Side-chain replacements in a nanobody against a DUF6894 protein

The target was a DUF6894 domain-containing protein from Microvirga, possibly just one domain of it. The binding site covered a helical stretch and neighbouring strands and loops.

Target sequence: MVRYYFGIYEGSELVPDEEGSEFDSPEAAVHGAARAAAEIGTSQLVKGDLRDVVIEVRDERRQRVFTVTASMTIERHTPLSLVPHP

Starting nanobody: QVQLQESGGGLVQPGGSLRLSCAASGSDFSDSSFGWYRQAPGKQREQVATIGQFYLRKYADSVKGRFTISRDNAKNTVYLQMNSLKPEDTAVYYCNAFDLYDGGGFSDSWGQGTQVTVSS

Computed backbone of the complex, before any changes:
Amino acid sequence: MVRYYFGIYEGSELVPDEEGSEFDSPEAAVHGAARAAAEIGTSQLVKGDLRDVVIEVRDERRQRVFTVTASMTIERHTPLSLVPHP
Amino acid sequence: QVQLQESGGGLVQPGGSLRLSCAASGSDFSDSSFGWYRQAPGKQREQVATIGQFYLRKYADSVKGRFTISRDNAKNTVYLQMNSLKPEDTAVYYCNAFDLYDGGGFSDSWGQGTQVTVSS
Repeated sequence: MVRYYFGIYEGSELVPDEEGSEFDSPEAAVHGAARAAAEIGTSQLVKGDLRDVVIEVRDERRQRVFTVTASMTIERHTPLSLVPHP
Repeated sequence: QVQLQESGGGLVQPGGSLRLSCAASGSDFSDSSFGWYRQAPGKQREQVATIGQFYLRKYADSVKGRFTISRDNAKNTVYLQMNSLKPEDTAVYYCNAFDLYDGGGFSDSWGQGTQVTVSS
């Protein structure tokens, strides 16, 4: 088990993970980060929030080892009323 | 299906504190992500704070440094600690649970809300 830290970006600002989580391998950590990014991104999308979800994975030495990005878009094709924006 | 019950709302003076609780039941709590959202009269619902798997936390700019989201997986409960409350924080606060399934389906569950009123 190796401890990894999943920081999440709010725009250009990193919100750090001070607790960390343990994984059996780097591959398991990347899979966990990807799952989390997909979950956050899907939750945002269904609520009309199209901001990218960017998760930075750091190891026990706090070194950046992976970055996972989930991006969402909505393409408008019809002349309906504009959807309200944040 | 996740059922959510909020508690801890009330009337408080500016500068005061409240702790909101959201009890979850009906699914595996540890696999879900959770959030607090709020809606003031005449305003759209806005994200206040979210907490995911692996304790990934996000906060609205307006509450950073004052509010803290946490989860207790043993008690199936999510908390929002609200400090240094301002009249602008007055709203109905909703707990949200989100689950993404392996097949690409999802669930997006909401509580009934708890009123927070900050006034002198």

Numbering runs sequentially along each chain, not by an antibody scheme. All structures and binding outcomes were computed, and none was measured.

The first variant, F106Y in CDR3, was predicted to gain binding strength over the starting design. Phenylalanine had packed against the target's Val46. Tyrosine also reached Thr42 and Ser43 and hydrogen-bonded to Lys47, suggesting that a polar-tipped ring suited this partly polar surface. It was kept.

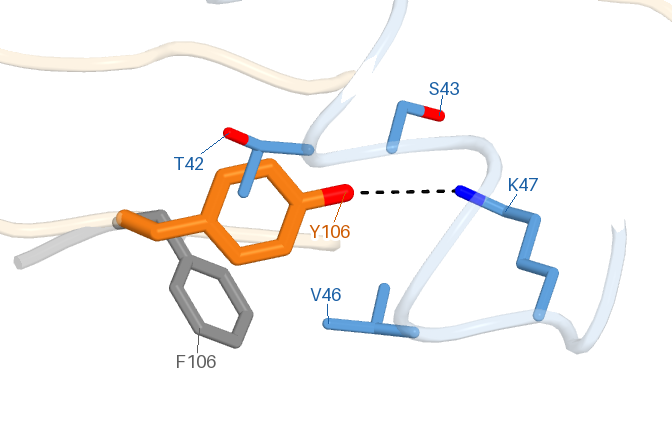
F106Y beside Thr42, Ser43, Val46 and Lys47, with the old side chain gray, the new one orange and target residues blue. These views use one predicted model apiece and draw its polar contacts as dashes; the text follows the consensus of the predictions, so the two can differ.

The binder bearing D99R in CDR3 was predicted to engage the target about as tightly as the best design so far. Arginine removed a like charge near the target's Glu39 but only grazed that residue, while the binder's Ser33 lost its hydrogen bond to it. The replacement was dropped.

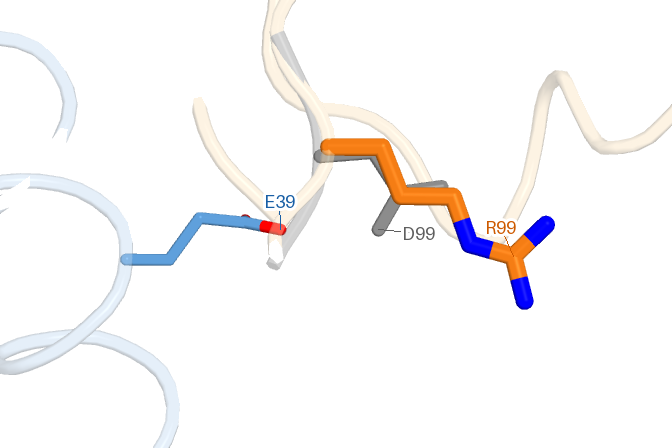
D99R near the target's Glu39.

With L56V/L100E, in CDR2 and CDR3, the computed verdict was severe impairment. Leu56 had sat against the target's Phe6, Ile8, Ile40 and Ile55, and Leu100 against Ala38 and Glu39. No reliable binding arrangement emerged, and either the shorter side chain or the new charge could have been responsible.

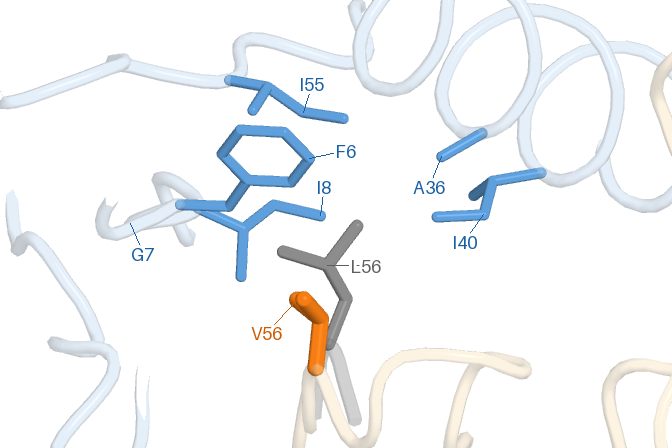
L56V laid onto the earlier design's pose, with target Phe6, Ile8, Ile40 and Ile55.

The modelled interaction of the CDR2 variant Y55N was stronger than that of the best design so far. Both tyrosine and the smaller asparagine merely brushed the target's Glu19, and the binder's Tyr106 lost its hydrogen bond to Lys47, so the contacts did not explain the gain. Asn55 was carried forward.

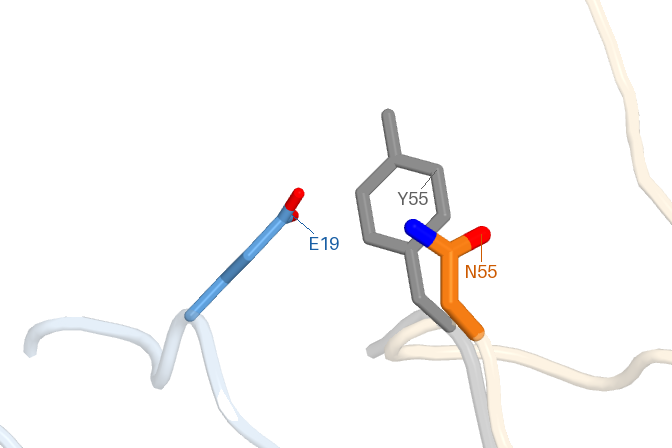
Y55N near the target's Glu19.

The binder bearing F54T in CDR2 was expected to bind far less tightly. Phenylalanine had lain among the target's Phe6, Ser21, Phe23, Gly32 and Ala36, bridging strands and helix. Small, polar threonine probably could not fill this largely hydrophobic space, and the complex could not be modelled with confidence.

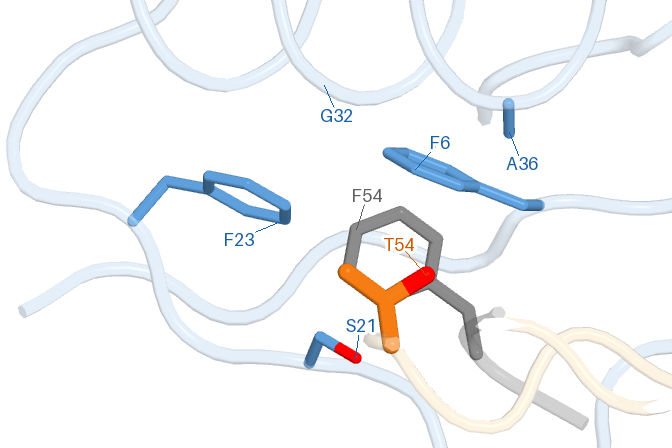
F54T among target Phe6, Ser21, Phe23, Gly32 and Ala36.

For F98M in CDR3, the prediction was a large impairment. The ring had rested on the target's helix at Glu39, Thr42 and Ser43, whereas methionine yielded no dependable pose. A flexible chain seemed a poor substitute for a flat, rigid surface.

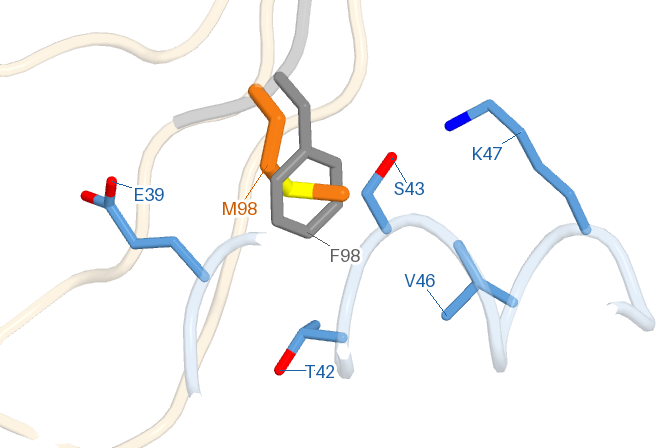
F98M beside target Glu39, Thr42 and Ser43.

The F98W variant lost predicted strength against the best design so far. Tryptophan touched the target's Ser43 and hydrogen-bonded to the Glu39 backbone, but no longer packed on Glu39 or Thr42, and the binder's Ser33 lost its hydrogen bond. Aromatic character alone was apparently insufficient, with size and shape mattering too.

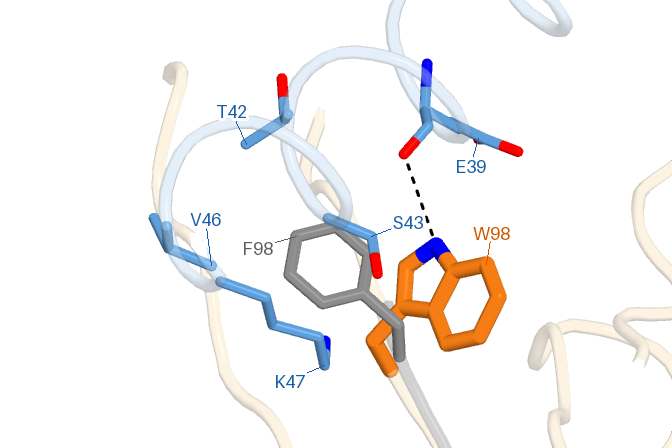
F98W beside target Glu39, Thr42 and Ser43.

The binder bearing Y59M/F98L, in CDR2 and CDR3, engaged the target less tightly in the prediction. Met59 preserved a backbone hydrogen bond to the target's Glu10, and Leu98 touched the same residues as phenylalanine. However, the binder's Ser33 lost its bond to Glu39, and its Asp102 lost a salt bridge to Arg35. The missing ring at 98 was a plausible but unisolated cause.

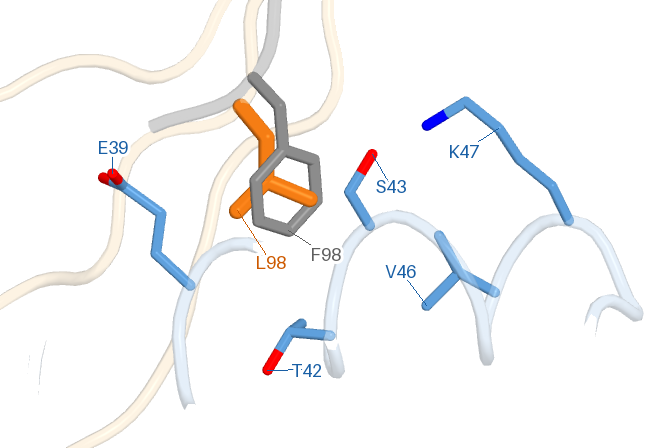
F98L beside target Glu39, Thr42 and Ser43.

When L100E was introduced alone, predicted binding was heavily impaired. Leucine had packed on the target's Ala38 and Glu39 while its backbone hydrogen-bonded to Arg35 and Glu39. Glutamate gave no trustworthy complex, perhaps because it traded hydrophobic packing for repulsion from Glu39. This could account for the earlier L56V/L100E result, leaving valine's own effect unknown.

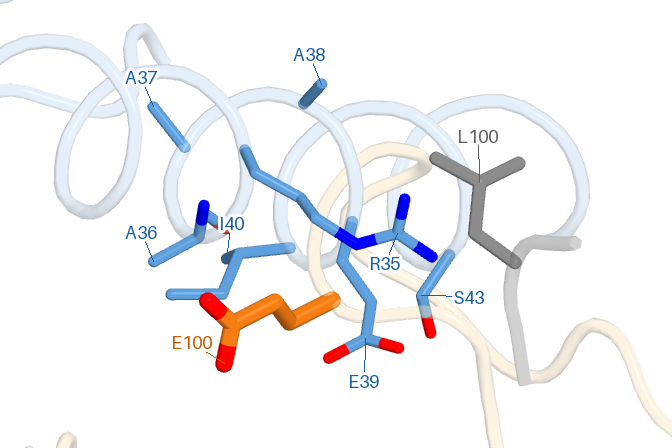
L100E laid onto the earlier design's pose, with target Arg35, Ala38 and Glu39.

The CDR2 variant L56I/K58L gained computed strength over the best design so far. Isoleucine retained leucine's contacts with the target's Phe6, Ile8 and Ile55, though not Ile40. Leu58 packed on Ile8 and Glu10 as lysine had, without placing a positive charge near Arg51. That relief may have helped, although neither replacement was tested alone. Both were kept.

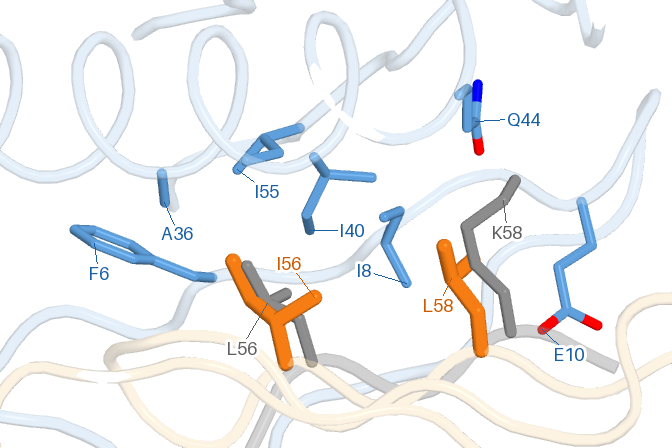
L56I/K58L with target Phe6, Ile8, Glu10, Ile40 and Ile55.

The binder bearing D99S/Y106V in CDR3 was predicted to hold the target less tightly. Serine removed the like charge near the target's Glu39 but made little contact. Valine only skimmed Thr42, where tyrosine had covered Thr42, Ser43 and Val46, so lost packing seemed the likelier cause.

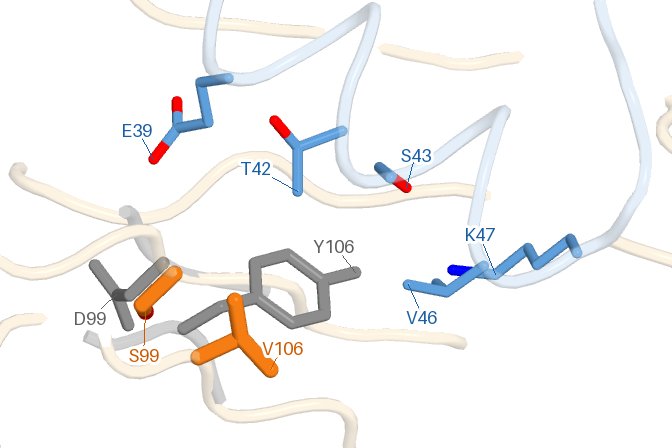
D99S/Y106V with target Glu39, Thr42, Ser43 and Val46.

With S32Y/Q53L/D99R, spanning all three CDRs, the computed verdict was improvement. Gln53 had hardly reached the target's Ala36 and Glu39, whereas leucine packed against both and against Arg35. Position 32 made no lasting contact before or after, and Arg99 again just grazed Glu39. Hydrophobic packing at 53 was the most visible explanation, though it was not isolated. All three were carried forward.

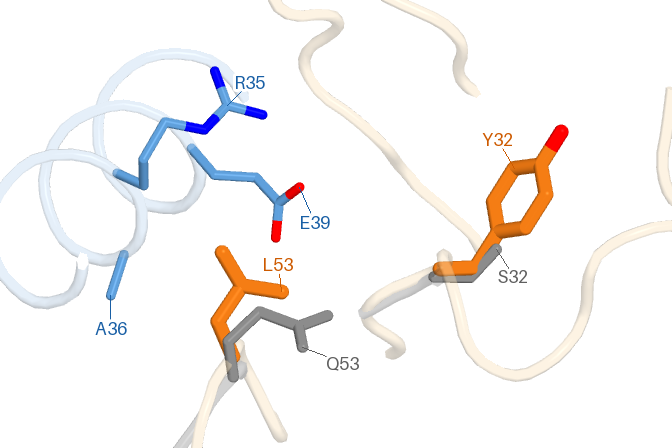
Q53L and S32Y, with target Arg35, Ala36 and Glu39.

The R57K/G105I variant, in CDR2 and CDR3, roughly matched the predicted strength of the best design so far. Lysine, like arginine, scarcely met the target's Ile8 and Glu10, and neither glycine nor isoleucine at 105 made steady contact. Both replacements were set aside.

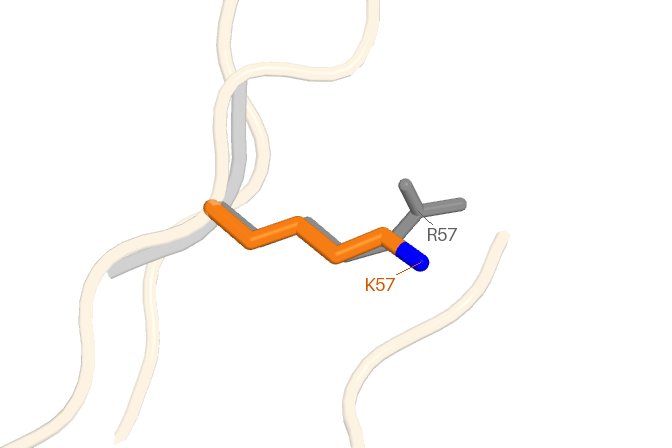
R57K, with no target residue close enough to be drawn.

The binder bearing Y101D/D108E in CDR3 was expected to bind about as tightly as the best design so far. Glu108 preserved aspartate's salt bridge to the target's Lys47, while Asp101 gave up only tyrosine's faint touch on Arg35. Neither was retained.

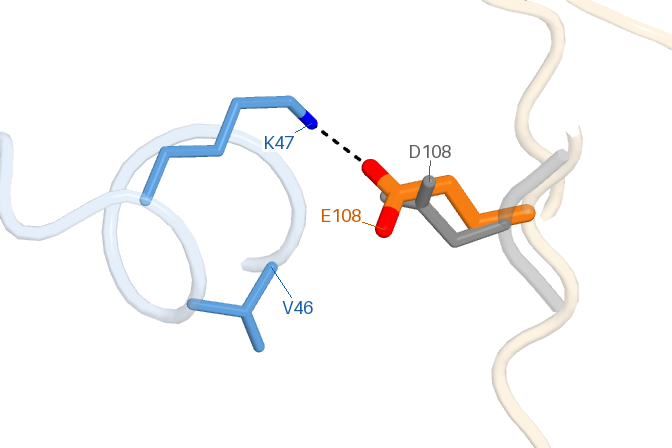
D108E beside target Val46 and Lys47.

For S33D/Y106S, in CDR1 and CDR3, the predicted result was a steep loss of binding, with no credible pose. Aspartate put a negative charge where serine had hydrogen-bonded to the target's Glu39. Serine at 106 removed the ring that had covered Thr42, Ser43 and Val46, and with it the group bonding to Lys47. Either could have been damaging.

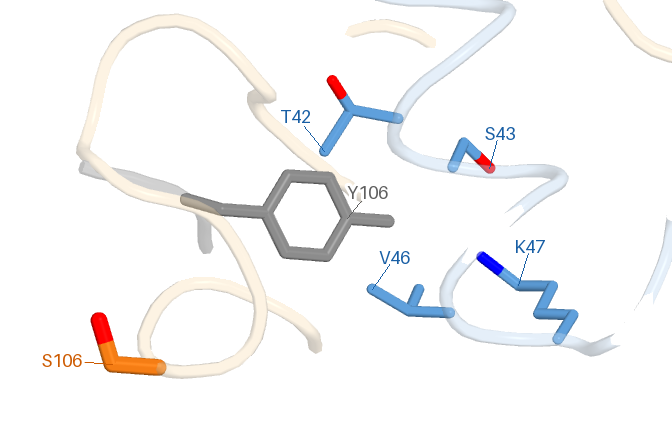
Y106S laid onto the earlier design's pose, with target Thr42, Ser43, Val46 and Lys47.

The variant carrying Y101D alone kept about the same modelled strength as the best design so far. Tyrosine had only brushed the target's Arg35, and aspartate formed no stable contact despite its complementary charge. It was not adopted.

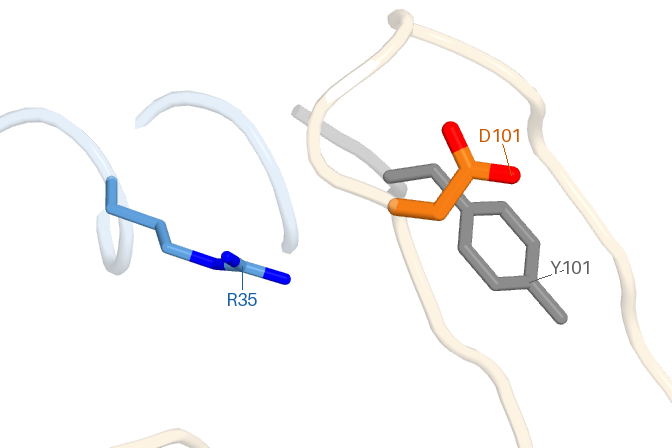
Y101D near the target's Arg35.

The binder bearing R57I/Y59W/F98I, in CDR2 and CDR3, was predicted to bind much less tightly. Position 57 stayed marginal, and Trp59 kept the backbone bond to the target's Glu10. Ile98 packed on Thr42 and Ser43 rather than Glu39 and Ser43, while the binder's Tyr106 lost its contacts with Ser43 and Lys47. The outcome fitted a preference for phenylalanine at 98, though the other replacements may have contributed.

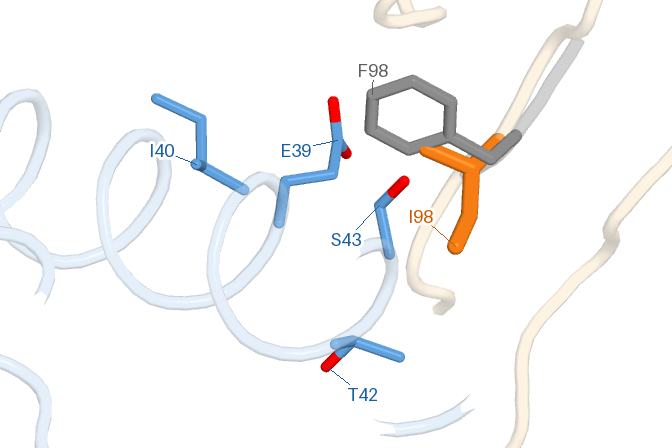
F98I beside target Glu39, Thr42 and Ser43.

With F29V in CDR1, the computed verdict was essentially no change. Neither side chain held a steady contact with the target, although the binder's Arg99 now lay near the like-charged Arg35. Phe29 stayed.

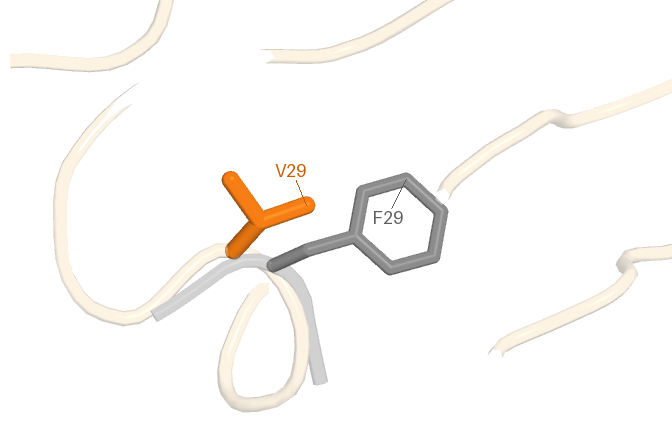
F29V, with no target residue close enough to be drawn.

The best design overall carried S32Y/Q53L/Y55N/L56I/K58L/D99R/F106Y. It had a confidently modelled interface and was predicted to bind far better than the starting nanobody.

Final sequence: QVQLQESGGGLVQPGGSLRLSCAASGSDFSDYSFGWYRQAPGKQREQVATIGLFNIRLYADSVKGRFTISRDNAKNTVYLQMNSLKPEDTAVYYCNAFRLYDGGGYSDSWGQGTQVTVSS

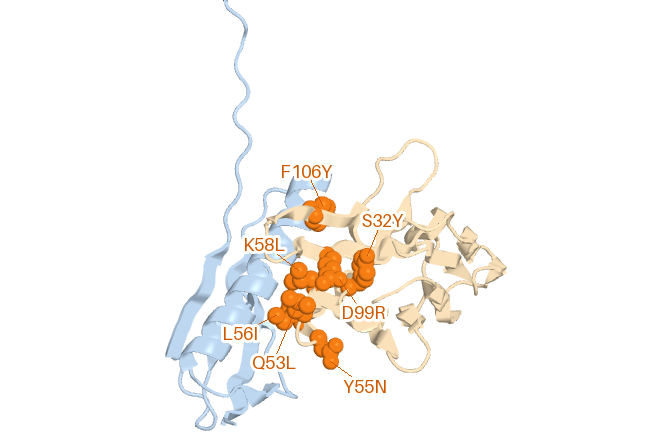
The whole final complex, with the target pale blue, the binder pale orange and side chains differing from the start as orange spheres.

The predictions favored a hydrophobic CDR2 against this target. The binder's Phe54 lay against the target's Phe6, Phe23 and Gly32, its Ile56 and Leu58 covered the strand surface around Ile8, and its Leu53 met the helix. Along that helix, they favored phenylalanine at binder position 98, leucine at 100 and tyrosine at 106. Polar contacts completed the interface: the binder's Ser33 paired with Glu39, Asp102 with Arg35, Lys64 with Glu10, and Asn96 and an acid at 108 with Lys47. Binder positions 29, 101 and 105 appeared tolerant of the replacements tried.

The predictions argued against a small polar residue at 54, any tested substitute for Phe98, and an acid at 100 beside the target's Glu39. Less certainly, because these came in combined variants, they disfavored shrinking 106, an acid at 33, and a positive charge at 58 near the target's Arg51.